Substitutions in a Helical Minibinder Against a Bacterial DUF559 Protein

A tryptophan in a surface loop marks the binding site on this target, a bacterial DUF559 domain-containing protein. Other aromatic side chains, several leucines and a number of lysines share the site. All structures and binding outcomes described here are computational predictions, and none is a laboratory measurement.

Target sequence: MAKKKINNYLGRNFKKKREADKITKEHRSTLMSKIKSKDTRFEEDFIRELKKRTRRRFTKNVQLIKGKPDIVFERIKVCVFLDSDFWHGWQYPRWKHLLKNDFWREKIQKNRIRDRKTSAYLRRNGWTVLRIWEHSIKMNNSNQIKKILQLLQDEKD

Starting binder sequence: SEELQELQDAVTEAMSNAMIEIVKTFKEDSLKKLKETGNDTPENIKLVDAATDALLITLMEAMRDQLEKVGKALQEAYEAAQ

Here is the predicted structure of the unmutated complex.
Amino acid sequence: MAKKKINNYLGRNFKKKREADKITKEHRSTLMSKIKSKDTRFEEDFIRELKKRTRRRFTKNVQLIKGKPDIVFERIKVCVFLDSDFWHGWQYPRWKHLLKNDFWREKIQKNRIRDRKTSAYLRRNGWTVLRIWEHSIKMNNSNQIKKILQLLQDEKD
Amino acid sequence: SEELQELQDAVTEAMSNAMIEIVKTFKEDSLKKLKETGNDTPENIKLVDAATDALLITLMEAMRDQLEKVGKALQEAYEAAQ
Repeated sequence: MAKKKINNYLGRNFKKKREADKITKEHRSTLMSKIKSKDTRFEEDFIRELKKRTRRRFTKNVQLIKGKPDIVFERIKVCVFLDSDFWHGWQYPRWKHLLKNDFWREKIQKNRIRDRKTSAYLRRNGWTVLRIWEHSIKMNNSNQIKKILQLLQDEKD
Repeated sequence: SEELQELQDAVTEAMSNAMIEIVKTFKEDSLKKLKETGNDTPENIKLVDAATDALLITLMEAMRDQLEKVGKALQEAYEAAQ
């Protein structure tokens, strides 16, 4: 009697836990899809505006350079990263405790560490590295483009 | 200009502060309600946690979208005043 009740209790609890975990994974997948789609458009819009403001050739979304910079001016070794506020953790210490799920927290922390290491590596290898926050672009796109243009002017042949 | 940049920074900071407070208040109130009604089961707490995460993410995206509109309005007003 008591052994049978214990087994039923354990089986029911495992089933409830497994169902709750599935729901959580589905919510994460939905959120990931929404974030990824918006990040792609934000970057495309910025690159389109940059093209209007400079004659310098650049390559977008370069996979072969460490950190996969969004914009690369190869001849003058300038690379630009367009950092998503959530994924790269803008002001992360202020809000990290509000994120309960370790999946988000671990991914953001890993990205922040990788960003520092990647920027340091590129600079040691002669690159000028500029990182621009998503919200800064949204607030004043022209100002962020101006910062790039000034950097290109300072790197004259 | 320096004045425009300072105003833009102030708006960004204010919106970030509001976002953090909204998410914090939602989390605290939701967990308090669960406890007060005797509904603080593990399943319900996980739902509040998931909702809190979703709220933070979506408010950060919404802030980004609103900053674009505010930024355009501030730039236009500043240029008109010059």

The 82-residue binder lays two helices across the site. Helix 1 meets the loop tryptophan, W90, along with target Q91 and R94, while helix 2 runs from target K100 past F86 to M139. Each mutant is made from, and compared with, the best design so far, called the parent sequence. Substitutions always refer to the binder.

(1) S16N changes a helix 1 serine that rests against target W90 and hydrogen bonds to Q91. The result is a large predicted loss of affinity. No reliable bound arrangement emerges, so the cause is uncertain. The asparagine amide may fit the serine's hydrogen bond geometry poorly while offering little nonpolar contact in return.

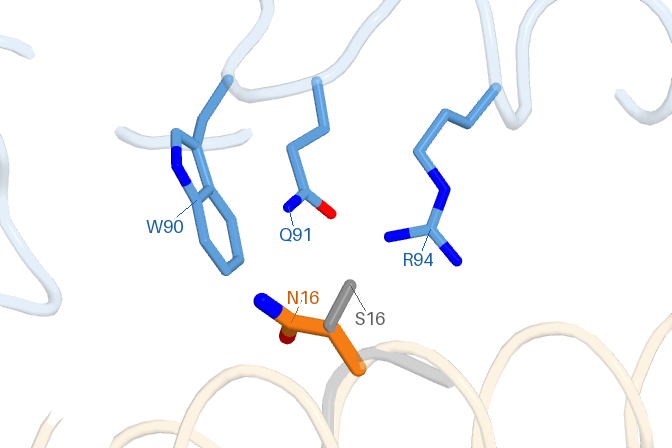
S16N laid onto the parent's pose, with the old side chain in gray, the new one in orange and target W90, Q91 and R94 in blue. Each close-up shows one of several predicted models, with close polar atoms joined by dashes; only those that persist from model to model count as bonds in the text.

(2) L67Y replaces a helix 2 leucine lying against target H135 and M139. It is expected to enhance affinity and enters the parent sequence. The tyrosine keeps both partners, and its ring plausibly covers them more fully. Contacts also shift elsewhere on helix 2, where binder L56 reaches target L98 and M63 leaves target W90, so the benefit may not be entirely local.

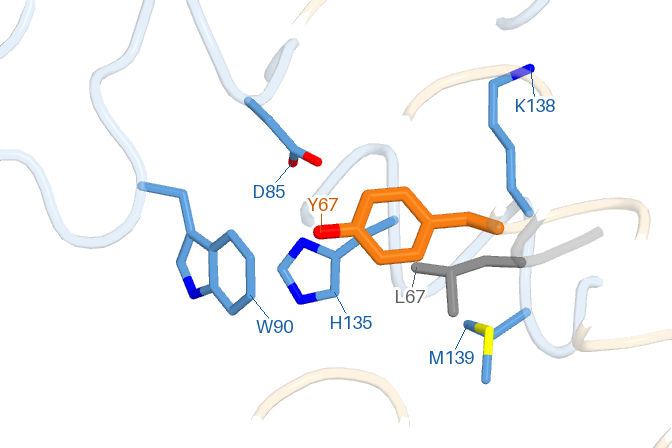
L67Y with target D85, W90, H135, K138 and M139.

(3) K27Y removes a helix 1 lysine whose positive charge sits near that of target K100. Predicted affinity falls sharply, and the mutant is set aside. It cannot be placed on the target with confidence, and the parent's contacts do not explain why.

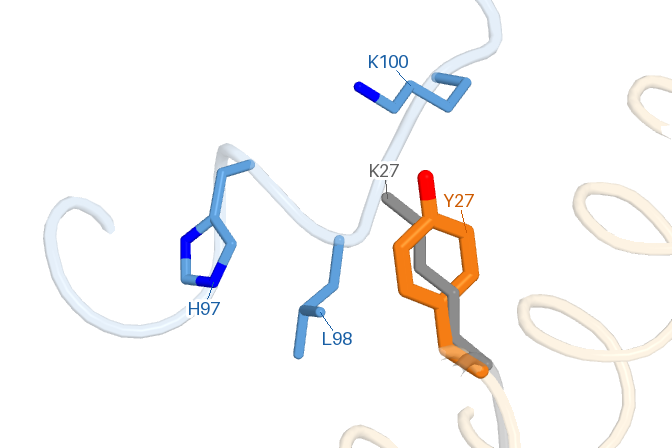
K27Y superimposed on the parent's pose, beside target H97, L98 and K100.

(4) N17D/R64W alters both helices. N17 on helix 1 hydrogen bonds to target R94, while R64 on helix 2 touches target K38 and forms salt bridges with D39 and E134. The pair is expected to reduce affinity and is not kept. D17 makes a salt bridge with R94, and W64 lies against target D85 and F86. Trading two salt bridges for a bulky ring may outweigh the new ion pair, although the two substitutions cannot be judged separately.

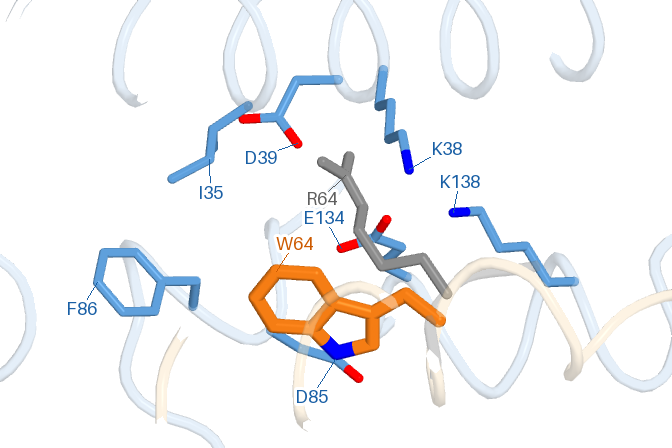
R64W among target K38, D39, D85, F86 and E134.

(5) I20Q puts an amide in place of a helix 1 isoleucine nestled against target R94 and W95. A large predicted loss follows, and isoleucine stays. The mutant gives no dependable complex to inspect. A likely explanation is that the tryptophan ring and the arginine's hydrocarbon stem favor a nonpolar partner, whereas glutamine must give up hydrogen bonds with water to sit there.

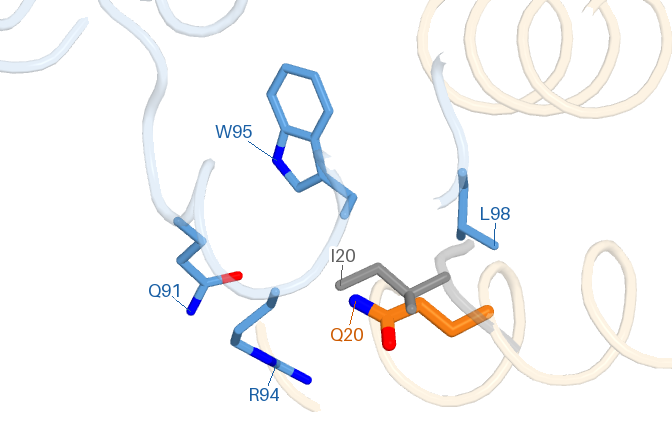
I20Q laid onto the parent's pose, with target Q91, R94, W95 and L98.

(6) E61L exchanges a helix 2 glutamate that forms a salt bridge with target K38. This brings a predicted gain, and the mutant becomes the parent sequence. The leucine contacts target I35. An exposed salt bridge often contributes little because water competes for both charges, so covering the nonpolar isoleucine is probably worth more.

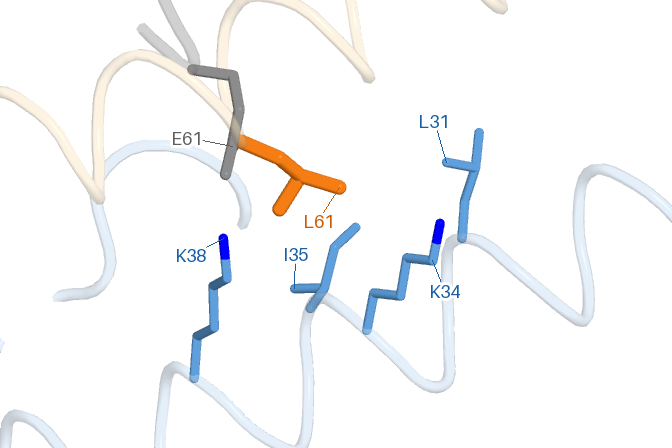
E61L with target L31, K34, I35 and K38.

(7) S16W returns to the helix 1 serine and its hydrogen bond with target Q91. Predicted affinity is essentially unchanged, so serine is retained. The tryptophan loses that bond but lies against target D85, W90 and W95, and binder E68 gains contact with target K138. Size alone is therefore unlikely to explain the result for S16N. The broad ring may repay the lost hydrogen bond in a way that asparagine cannot.

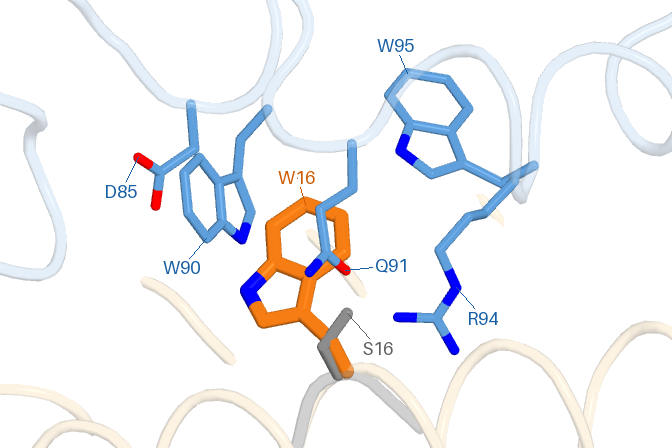
S16W with target D85, W90, Q91, R94 and W95.

(8) K46R changes a helix 2 lysine that has no consistent target partner in the parent sequence. The prediction is neutral, and lysine remains. Arginine comes near target K17, another positive charge, and appears to add no favorable interaction.

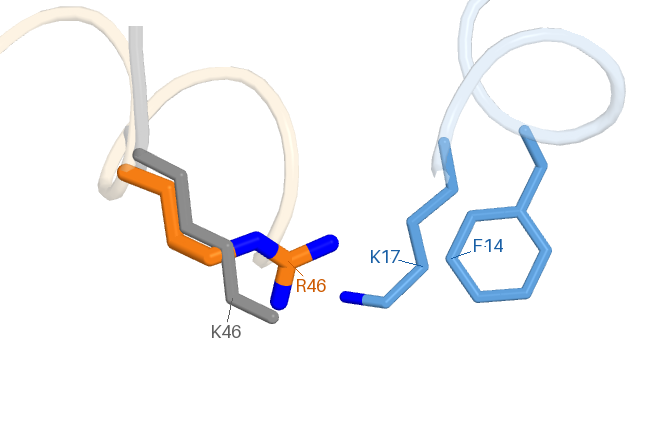
K46R beside target F14 and K17.

(9) D49N/L56D/I57W/L74P changes four positions on helix 2. D49 touches target K100, and L74 only grazes M139. L56 sits against target W95, L98 and L99, and I57 against L31, F86, L99 and W104. The combination is expected to reduce affinity greatly and is discarded. No credible binding mode is found, and several causes are possible. Aspartate brings a charge into a hydrophobic patch, tryptophan may crowd the space that isoleucine fills, and proline interrupts helical hydrogen bonding. None can be singled out.

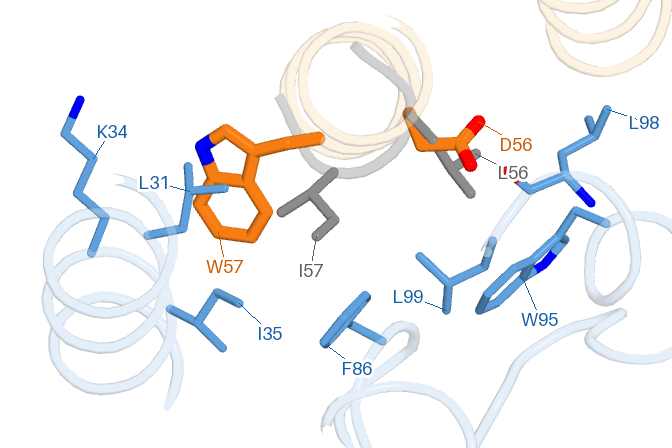
I57W and L56D superimposed on the parent's pose, with target L31, F86, W95, L98 and L99.

(10) A50E/M60F alters two helix 2 residues, an alanine with no lasting target contact and a methionine lying on target F86 and W95. Together they give a predicted gain, and both are carried forward. E50 hydrogen bonds to target T24, although it also approaches the like charge of D21. F60 keeps the methionine's partners and adds target D85. A rigid ring may suit this aromatic surface better than a flexible chain, but either substitution could account for the gain.

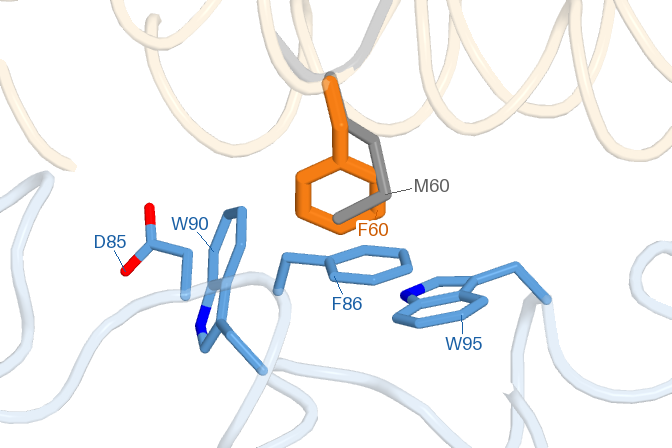
M60F with target D85, F86, W90 and W95.

(11) L47K replaces a helix 2 leucine that only brushes target L10 and A20. No appreciable change in affinity is expected, and the parent sequence stands. The lysine finds no stable partner, which suggests that the leucine's marginal contacts contribute little.

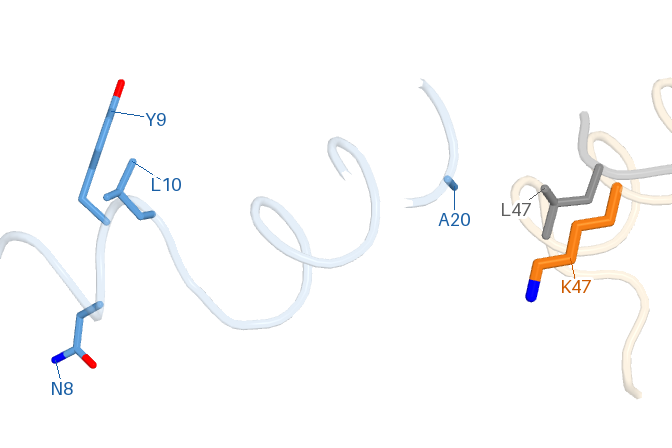
L47K near target N8, Y9, L10 and A20.

(12) V70A shortens a helix 2 valine in contact with target M139. Computed affinity holds about level, and valine is kept. Alanine still reaches M139, so the extra methyl groups seem dispensable. Elsewhere, binder L61 and E68 pick up target K38 and K138, respectively, while E50 loses its packing against target T24.

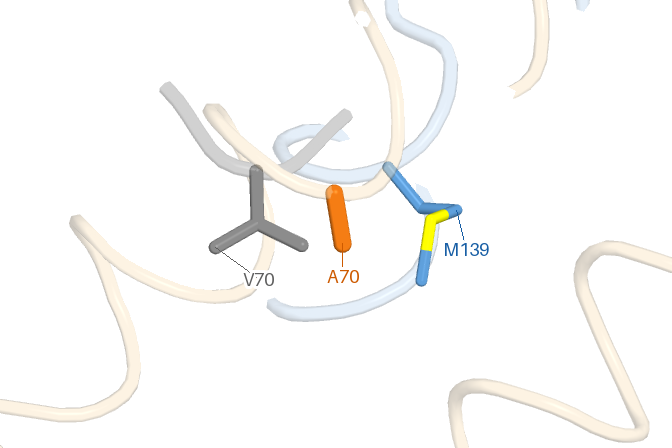
V70A beside target M139.

(13) L47Q puts a neutral polar residue in place of the same leucine near target L10 and A20. It yields neither a predicted gain nor a loss and is not adopted. Glutamine makes only glancing contact with target R12. Taken with L47K, this points to a tolerant position at the edge of the interface.

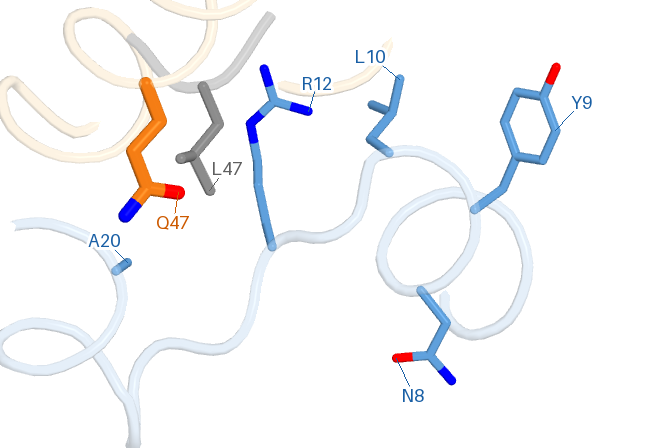
L47Q near target N8, Y9, L10, R12 and A20.

(14) T12V/K27Y/A54V/R64S changes two residues in each helix. On helix 1, T12 rests on target W90 and H135, and K27 lies near target K100. On helix 2, A54 skims target L31, while R64 forms salt bridges with target D39 and E134 but sits close to the positive K138. The mutant is expected to enhance affinity, and all four substitutions join the parent sequence. V12 keeps the threonine's partners and adds target M139, Y27 lies along K100, and V54 only lightly touches target H27 and L31. S64 gives up the salt bridges and hydrogen bonds to E134 and K138. Better nonpolar contact and less repulsion from target lysines may both help, but no substitution is isolated here. K27Y alone gives a large predicted loss in an earlier parent, so its effect appears to depend on the surrounding sequence.

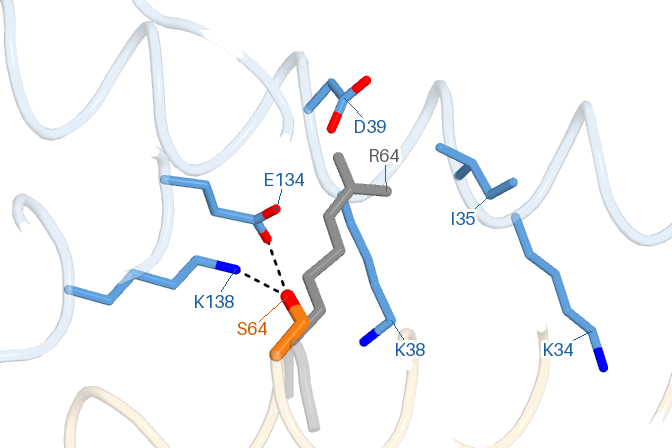
R64S with target K34, I35, K38, D39, E134 and K138.

(15) E13D/K24S shortens two helix 1 side chains. E13 hydrogen bonds to target Q91 and forms a salt bridge with R94, while K24 just reaches target L98. Modelled affinity is about the same, and neither substitution is kept. D13 retains the bond to Q91 but loses the salt bridge, S24 remains marginal, and binder L61 loses contact with target K34. The ion pair with R94 appears nonessential in this setting.

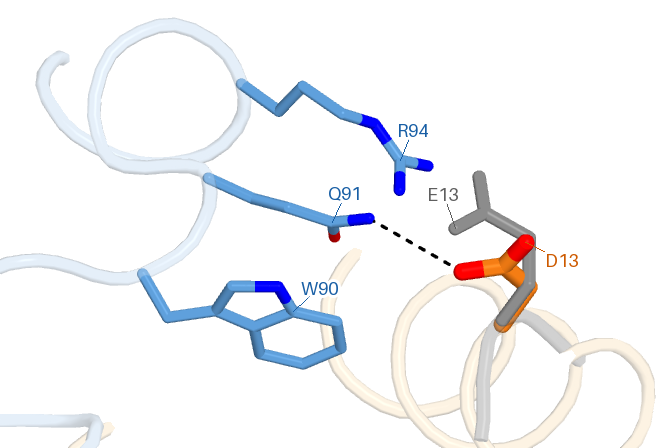
E13D with target W90, Q91 and R94.

(16) D53Y replaces a helix 2 aspartate that fits against target L99, K100, N101 and W104 and hydrogen bonds to the backbone of K100 and N101. The prediction shows no clear change, so aspartate stays. Tyrosine touches the same residues without the backbone bonds, and its larger surface may make up the difference. Target L98 also exchanges its contact with binder I20 for one with K24.

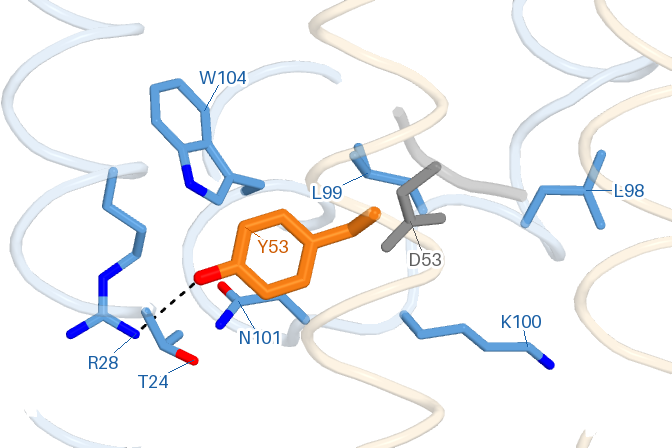
D53Y among target L98, L99, K100, N101 and W104.

The best design is mutant 14, which carries T12V/K27Y/A50E/A54V/M60F/E61L/R64S/L67Y relative to the start. It shows a large predicted gain over the starting binder, and its interface is modelled with confidence.

Final binder sequence: SEELQELQDAVVEAMSNAMIEIVKTFYEDSLKKLKETGNDTPENIKLVDEATDVLLITLFLAMSDQYEKVGKALQEAYEAAQ

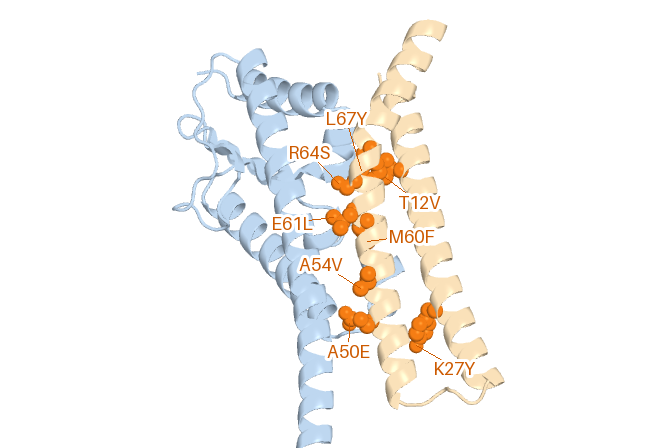
The whole final complex, with the target in pale blue, the binder in pale orange and the side chains that differ from the start as orange spheres.

The predictions favor a binder that covers this target's aromatic center with nonpolar side chains. Binder I20 and L56 meet target W95 and L98, I57 fits against target L31, F86 and W104, and a phenylalanine at position 60 spans F86 and W95. Leucine at 61 extends this surface to target I35, and tyrosine at 67 covers target H135 and M139. These last two are the only substitutions with individually predicted gains. Valine at 12, introduced as part of a group, contacts target W90, H135 and M139.

Around this core, the favored design places polar groups beside polar partners. Binder E13 and S16 hydrogen bond to target Q91, E50 to H27, D53 to the backbone of K100 and N101, and S64 to E134 and K138, while binder D65 pairs with target K38. Tryptophan at 16 and tyrosine at 53 are tolerated without advantage, as are the substitutions tried at 46, 47 and 70. The predictions argue against asparagine at 16, glutamine at 20 and tyrosine at 27 introduced alone. On the weaker evidence of combined substitutions, they also disfavor tryptophan at 57 or 64, a charge at 56 and proline within helix 2.